Interviewer: How does a small protein grip a site made largely of loops, where a few greasy side chains lie among polar groups and acids that water already satisfies? That is the problem posed by a Barwin-like endoglucanase from Agaricales.

The target sequence, possibly one domain of the protein, is: MLQFVTLAILALSAVAKPVSTSVEASSAVITGGFASFFSQNGLAGACGAVHRDSDFIAAIDISRYGSATTSPLCGRQVQITNANNGKSVVVTIADACFTCPNANSFDLSTGAFQAIASLADGLVPITWSFL

The starting binder, an 83-residue minibinder, is: DEEERARLMAERAIDRLIQKFPQLKEKFEKLDSLDDLDEKGAEAEENYPKGAKPYITGDSVTVPFPVFENGKLIYKLVKFDLN

Folding the sequences together gives this model.
Amino acid sequence: MLQFVTLAILALSAVAKPVSTSVEASSAVITGGFASFFSQNGLAGACGAVHRDSDFIAAIDISRYGSATTSPLCGRQVQITNANNGKSVVVTIADACFTCPNANSFDLSTGAFQAIASLADGLVPITWSFL
Amino acid sequence: DEEERARLMAERAIDRLIQKFPQLKEKFEKLDSLDDLDEKGAEAEENYPKGAKPYITGDSVTVPFPVFENGKLIYKLVKFDLN
């Protein structure tokens, strides 16, 4: 049996045609933001739950959190990437940030921040997207 | 109770501010001053352009602070002196 009957020319060339080329991104990547960190200190976040510092949560800028007591964003997940080193973390929105420098910024739980930076870094540039 | 939730959110906001600006800790240890804070907060928000972002200067920090007013939680811009 000639493997040349498959004559990779016809079948492999046609099959090699890139049919599955692009993975379409379903959400936009948001730029221009920063991440810092906060300690929970046993206090409930704006979304109502008390979390541990080791829980992977975020406080989103108050302009995005909105004016509702419980934001529609509560419980949503975001992937945050440290632009300086390319490390990423997935966090759950659980709080509102009053001291964030702009609308595209977060305060992360110390556990989540340490997944992408050292606490000594203080404030790092990020990109992020909703999941 | 909506009013108690607003108090808890204010306590949380104070804790977060002290974490960022430790010099505010002493100013907040006098909790009997919350009425003065609310008055400053109301005036600051009324004078602040709608949609403007909170900002930090070398001598002060201005942030949206949770206040219970007219039966609901709202956010007013409040300026804290860091000196």

Designer: Every structure and effect here comes from computation, not experiment. In the starting model, the binder's first helix runs past the target's F38, L43 and F98 and forms salt bridges with its D95 and D107. The binder's second and third strands reach the target's F98 and I62.

Interviewer: Each trial mutates the running best binder. Take P49L, in helix 4, where the proline has no steady target contact. Is it better, worse or a tie?

Designer: A predicted tie. The leucine reaches the target's S63 and G66, but the binder's V63 and P64 leave the target's F98, so gains and losses may cancel. The start remains the running best.

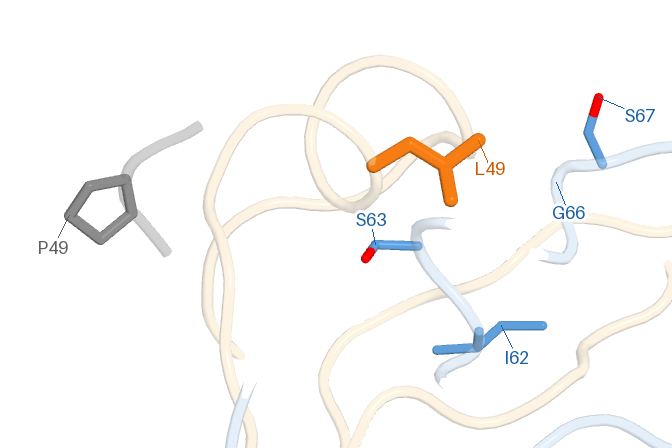
P49L near the target's I62, S63, G66 and S67, with the old side chain gray, the new one orange and target residues blue. The close-ups each come from a single predicted structure, whose polar contacts are dashed; some don't hold up in repeat predictions, and the text doesn't count them.

Interviewer: F21S changes a loop residue with no lasting hold on the target. Does it hurt binding?

Designer: Yes, the prediction is that it hurts. Serine makes no contact either, and the binder's R12 loses some of its contact with the target's D95 and A96. The phenylalanine may support the binder's own structure, so we keep it.

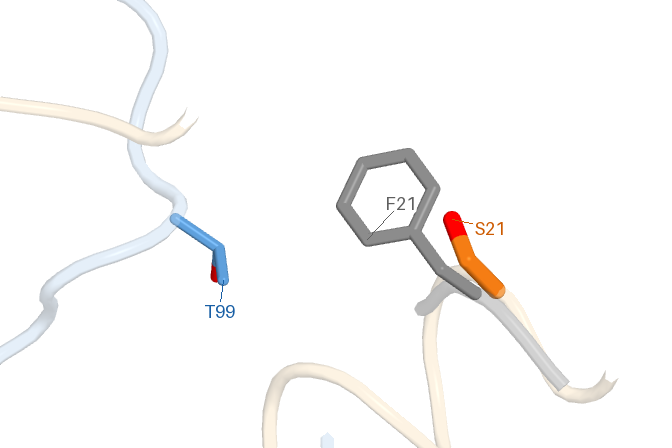
F21S beside the target's T99.

Interviewer: Next come K20M, P64Y and Y75F. In helix 1, K20 hydrogen-bonds to the target's S36, touches its T99 and pairs with its D107. On the strands, P64 meets the target's F98 and Y75 its I62. Would these help or hurt?

Designer: Hurt, badly, in the prediction, and no reliable pose emerges. Methionine cannot form the lysine's salt bridge, a plausible cost, but any of the three could be responsible. All are dropped.

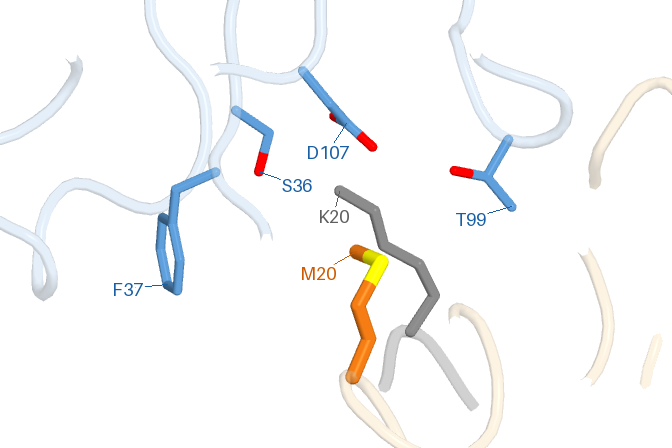
K20M with the target's S36, F37, T99 and D107.

Interviewer: K53R is in a loop and T62I in strand 2, and neither old residue steadily touches the target. Does binding survive intact?

Designer: Yes, predicted binding is about level. The arginine pairs with the target's D61 and lies against its P101 and N102, while the isoleucine makes no contact. The binder's M9 and V63 lose their contacts, perhaps offsetting the new bridge. The running best stands.

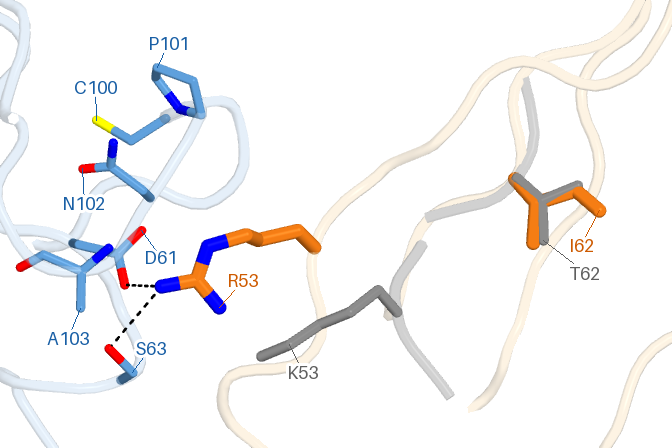
K53R and T62I, with the target's D61, P101 and N102 among the residues drawn.

Interviewer: Consider E11M, D15R and Y75L. In helix 1, E11 and D15 both touch the target's L43, and D15 hydrogen-bonds to its N41. Y75 rests on the target's I62. How would you tag this variant?

Designer: Far worse, as computed, with no trustworthy pose, so it is discarded. Replacing a short acid with a long base could disrupt the bond to the target's N41, though D15R is not tested alone.

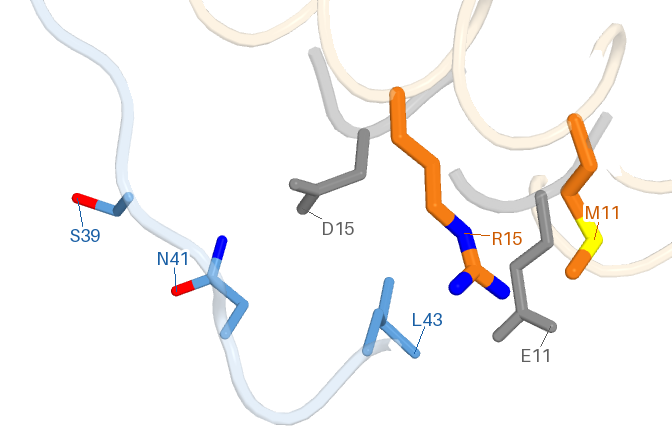
D15R and E11M near the target's S39, N41 and L43.

Interviewer: F21M and G51F alter loop residues without steady target contacts, and V63R replaces a strand valine touching the target's F98. Do they hurt?

Designer: Yes, binding is expected to weaken, and the pose is uncertain. A charge beside the target's F98 may be unwelcome, or the binder may miss its F21 or its flexible glycine. None is kept.

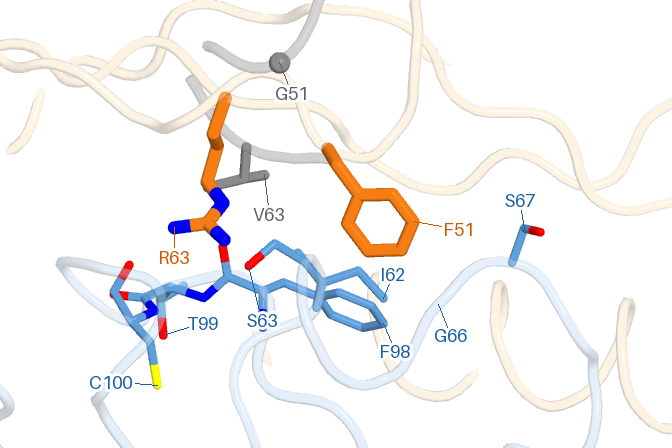
V63R and G51F, with target residues including I62, F98 and T99.

Interviewer: Now R12T with P49L and K53R. From helix 1, R12 forms a salt bridge with the target's D95, touches its G45 and hydrogen-bonds to its A96 backbone. P49 and K53 have no steady contacts. Help or hurt?

Designer: Help, the model says, and this becomes the running best. The threonine hydrogen-bonds to the target's A44 backbone, R53 lies along the target's P101 to A103, and L49 makes no steady contact. The binder's E2 and L73 gain the target's T69, and its Y75 bonds to the target's G66 backbone, although V63 and P64 loosen from the target's F98. A shorter residue at 12 may let the binder settle differently. The other mutations appeared in ties earlier, but the gain could need the combination.

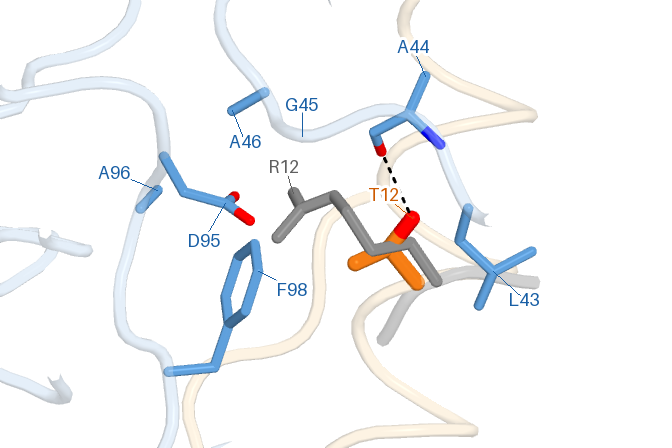
R12T among the target's A44, G45, D95 and A96.

Interviewer: Then Y48W, L73H and Y75I. In helix 4, Y48 touches the target's I62. In strand 3, L73 lies on the target's S67 and T69, while Y75 meets its I62, S67 and F98 and bonds to its G66 backbone. Does binding survive?

Designer: No, it is predicted to weaken. W48 still touches the target's I62, and I75 its I62 and F98, but isoleucine has no hydroxyl to offer the target's G66. H73 trades leucine's packing for a bond to the target's S67 backbone. Either loss could matter, and we keep the old residues.

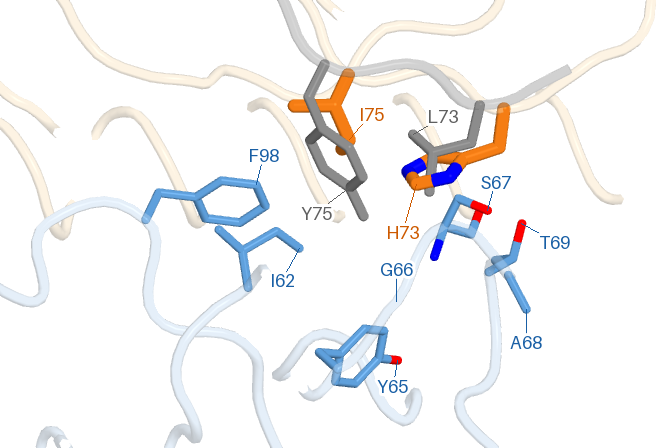
Y75I and L73H beside the target's I62, G66, S67, T69 and F98.

Interviewer: A13V and R16A are both in helix 1. A13 sits against the target's F98, while R16 lies on its F38 and pairs with its D95. Better, worse or tie?

Designer: Far worse by prediction, with no dependable pose, so neither stays. With R12 already gone, R16A removes the remaining salt bridge to the target's D95. A branched valine might also crowd the target's F98.

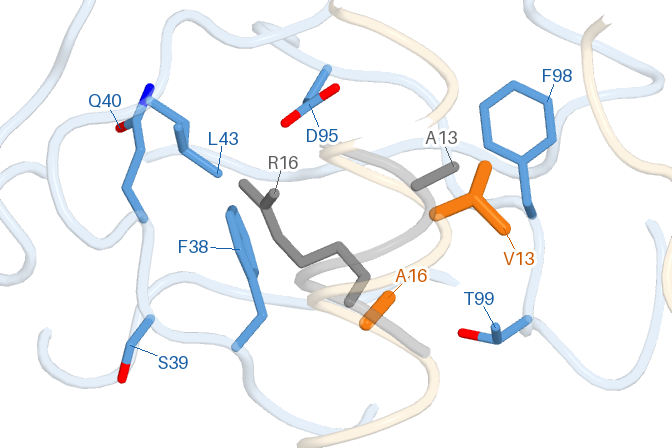
R16A and A13V with the target's F38, D95 and F98.

Interviewer: V63Y comes alone, in strand 2, where the valine now only grazes the target's F98. Does it hurt?

Designer: Yes, modelled binding falls, and the valine stays. The tyrosine does lie against the target's F98, so the contacts don't explain the result. Touching more of the target is no guarantee of improvement.

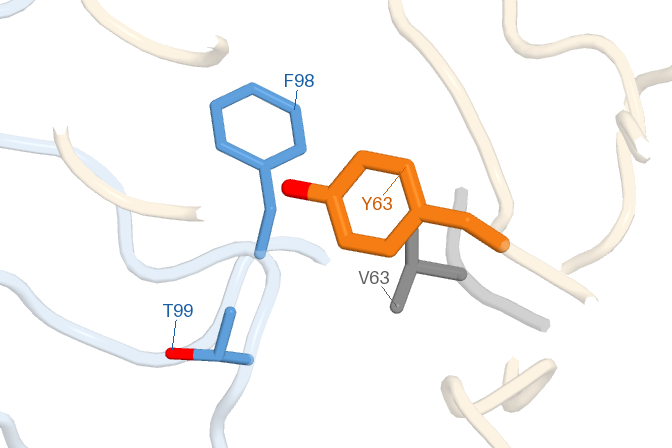
V63Y near the target's F98 and T99.

Interviewer: What about A13L and L73P? A13 touches the target's F98, and L73 its S67 and T69. Would they help or hurt?

Designer: They are predicted to hurt greatly and are dropped. L13 still meets the target's F98, but the binder's P66 loses it, and P73 hardly reaches the target's S67 and T69. The binder's E2 and Q19 lose contact too. Leucine may wedge the surfaces apart, and proline, lacking a backbone NH, may disturb the strand.

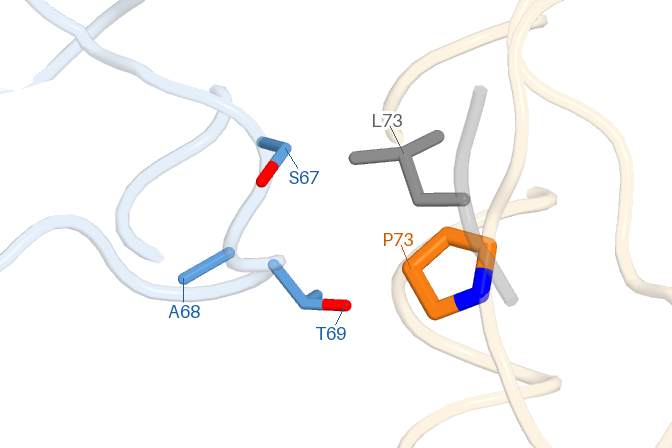
L73P beside the target's S67, A68 and T69.

Interviewer: T12R restores the arginine, together with Y48N. T12 bonds to the target's A44 backbone, and Y48 touches its I62. Does binding come through intact?

Designer: No, it weakens in the model, and the pose shifts. The arginine touches the target's G45 without regaining the salt bridge, N48 makes no steady contact, and the binder's E2 and L73 leave the target's T69. That fits a preference for a small residue at 12, but losing the tyrosine could also explain it. Neither is kept.

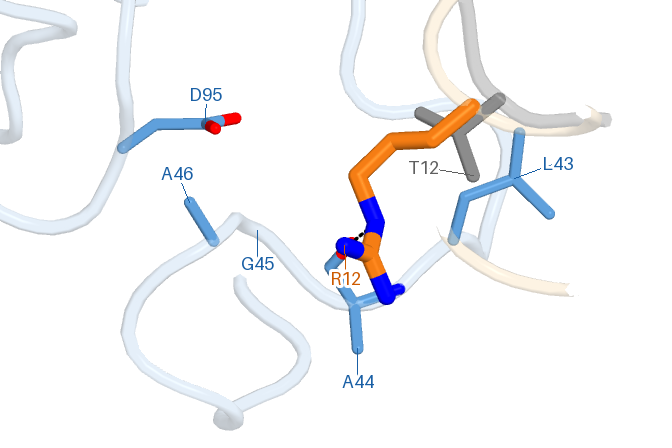
T12R with the target's A44, G45 and D95.

Interviewer: R5L and E11S lie in helix 1. R5 bonds to the target's A46 backbone and touches its T69, while E11 now has no steady contact. Your tag?

Designer: Worse, as predicted, so both are dropped. L5 keeps touching the target's T69 but cannot donate the side-chain hydrogen bond, and the binder's E2 loses its bond to that threonine. S11 just brushes the target's L43. The lost polar contacts seem the likelier cause.

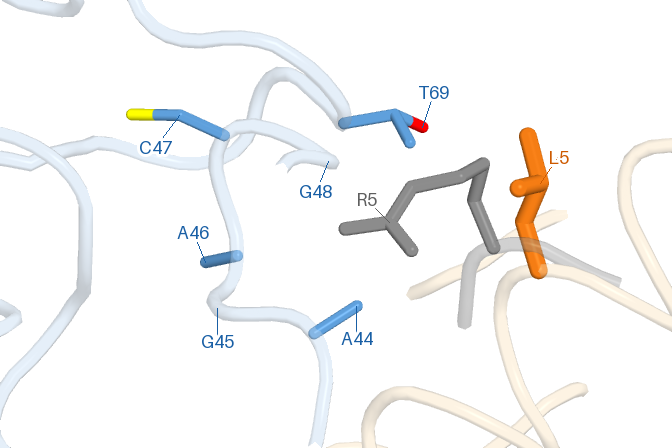
R5L near the target's A46, C47 and T69.

Interviewer: A52P changes a loop alanine with no steady target contact. Does it hurt?

Designer: No, it is predicted to help, giving a new running best. The proline only skims the target's P101 and N102, but the neighbouring R53 gains hydrogen bonds to the target's backbone at C100 and P101, while the binder's P54 leaves the target's T99. Proline restricts the backbone, and probably holds this loop in a shape that suits the target's loop.

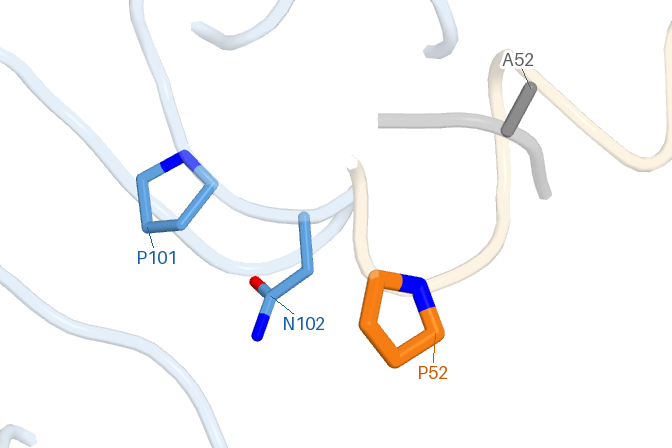
A52P beside the target's P101 and N102.

Interviewer: Take R5Q, Q19M and K20E, all in helix 1. R5 bonds to the target's A46 backbone and T70, and Q19 to its S39 backbone. K20 engages the target's S36, T99 and D107. Help or hurt?

Designer: Hurt, severely, by the computation, leaving no credible pose. K20E would put an acid next to the target's D107, and methionine cannot replace glutamine's hydrogen bond. The blame cannot be divided, and none carries forward.

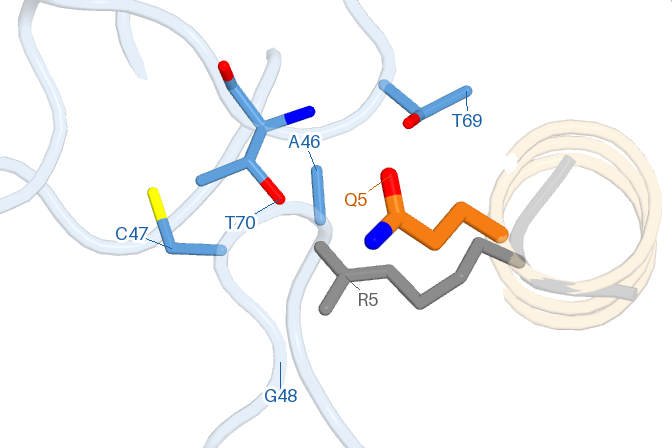
R5Q with the target's A46, T69 and T70.

Interviewer: D38Y is in helix 3 and T62I in strand 2, and neither old residue has a steady target contact. Does binding survive?

Designer: Yes, and it is predicted to improve, so both are kept. Neither new side chain steadily touches the target. Elsewhere, the binder's R5 bonds to the target's T69 backbone, F68 meets that threonine, and L73 pairs backbone to backbone with the target's S67. The effect looks indirect, perhaps because isoleucine suits a strand, but neither mutation is isolated.

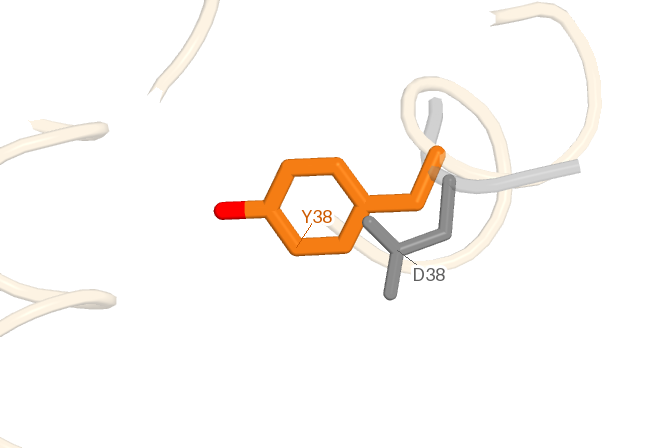
D38Y, with no target residue close enough to be drawn.

Interviewer: Which design is best overall?

Designer: That one, carrying R12T, D38Y, P49L, A52P, K53R and T62I. Its predicted binding is far better than the start's, and its modelled interface is confident.

Its sequence is: DEEERARLMAETAIDRLIQKFPQLKEKFEKLDSLDDLYEKGAEAEENYLKGPRPYITGDSVIVPFPVFENGKLIYKLVKFDLN

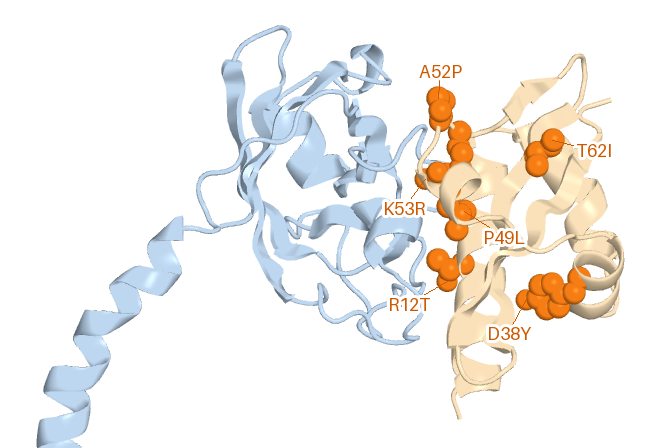
The final complex, with the target pale blue, the binder pale orange and side chains that differ from the start as orange spheres.

Interviewer: What does this target want from a binder?

Designer: The predictions favor a first helix with well-placed polar groups: R16 and K20 for the target's D95 and D107, and R5, T12, D15 and Q19 for hydrogen bonds to its loops. Beside the target's F98, they favor a small A13. On the strands, they favor L73 along the target's S67 to T69, and Y75, whose ring meets the target's I62 and F98 while it bonds to the target's G66. A proline at 52 appears to position R53, which pairs with the target's D61.

They argue against stripping or reversing those helix charges, adding bulk at binder positions 13 or 63, putting proline at 73, or replacing F21. Much of this rests on grouped mutations, so it is firmest for the single changes at 21, 52 and 63.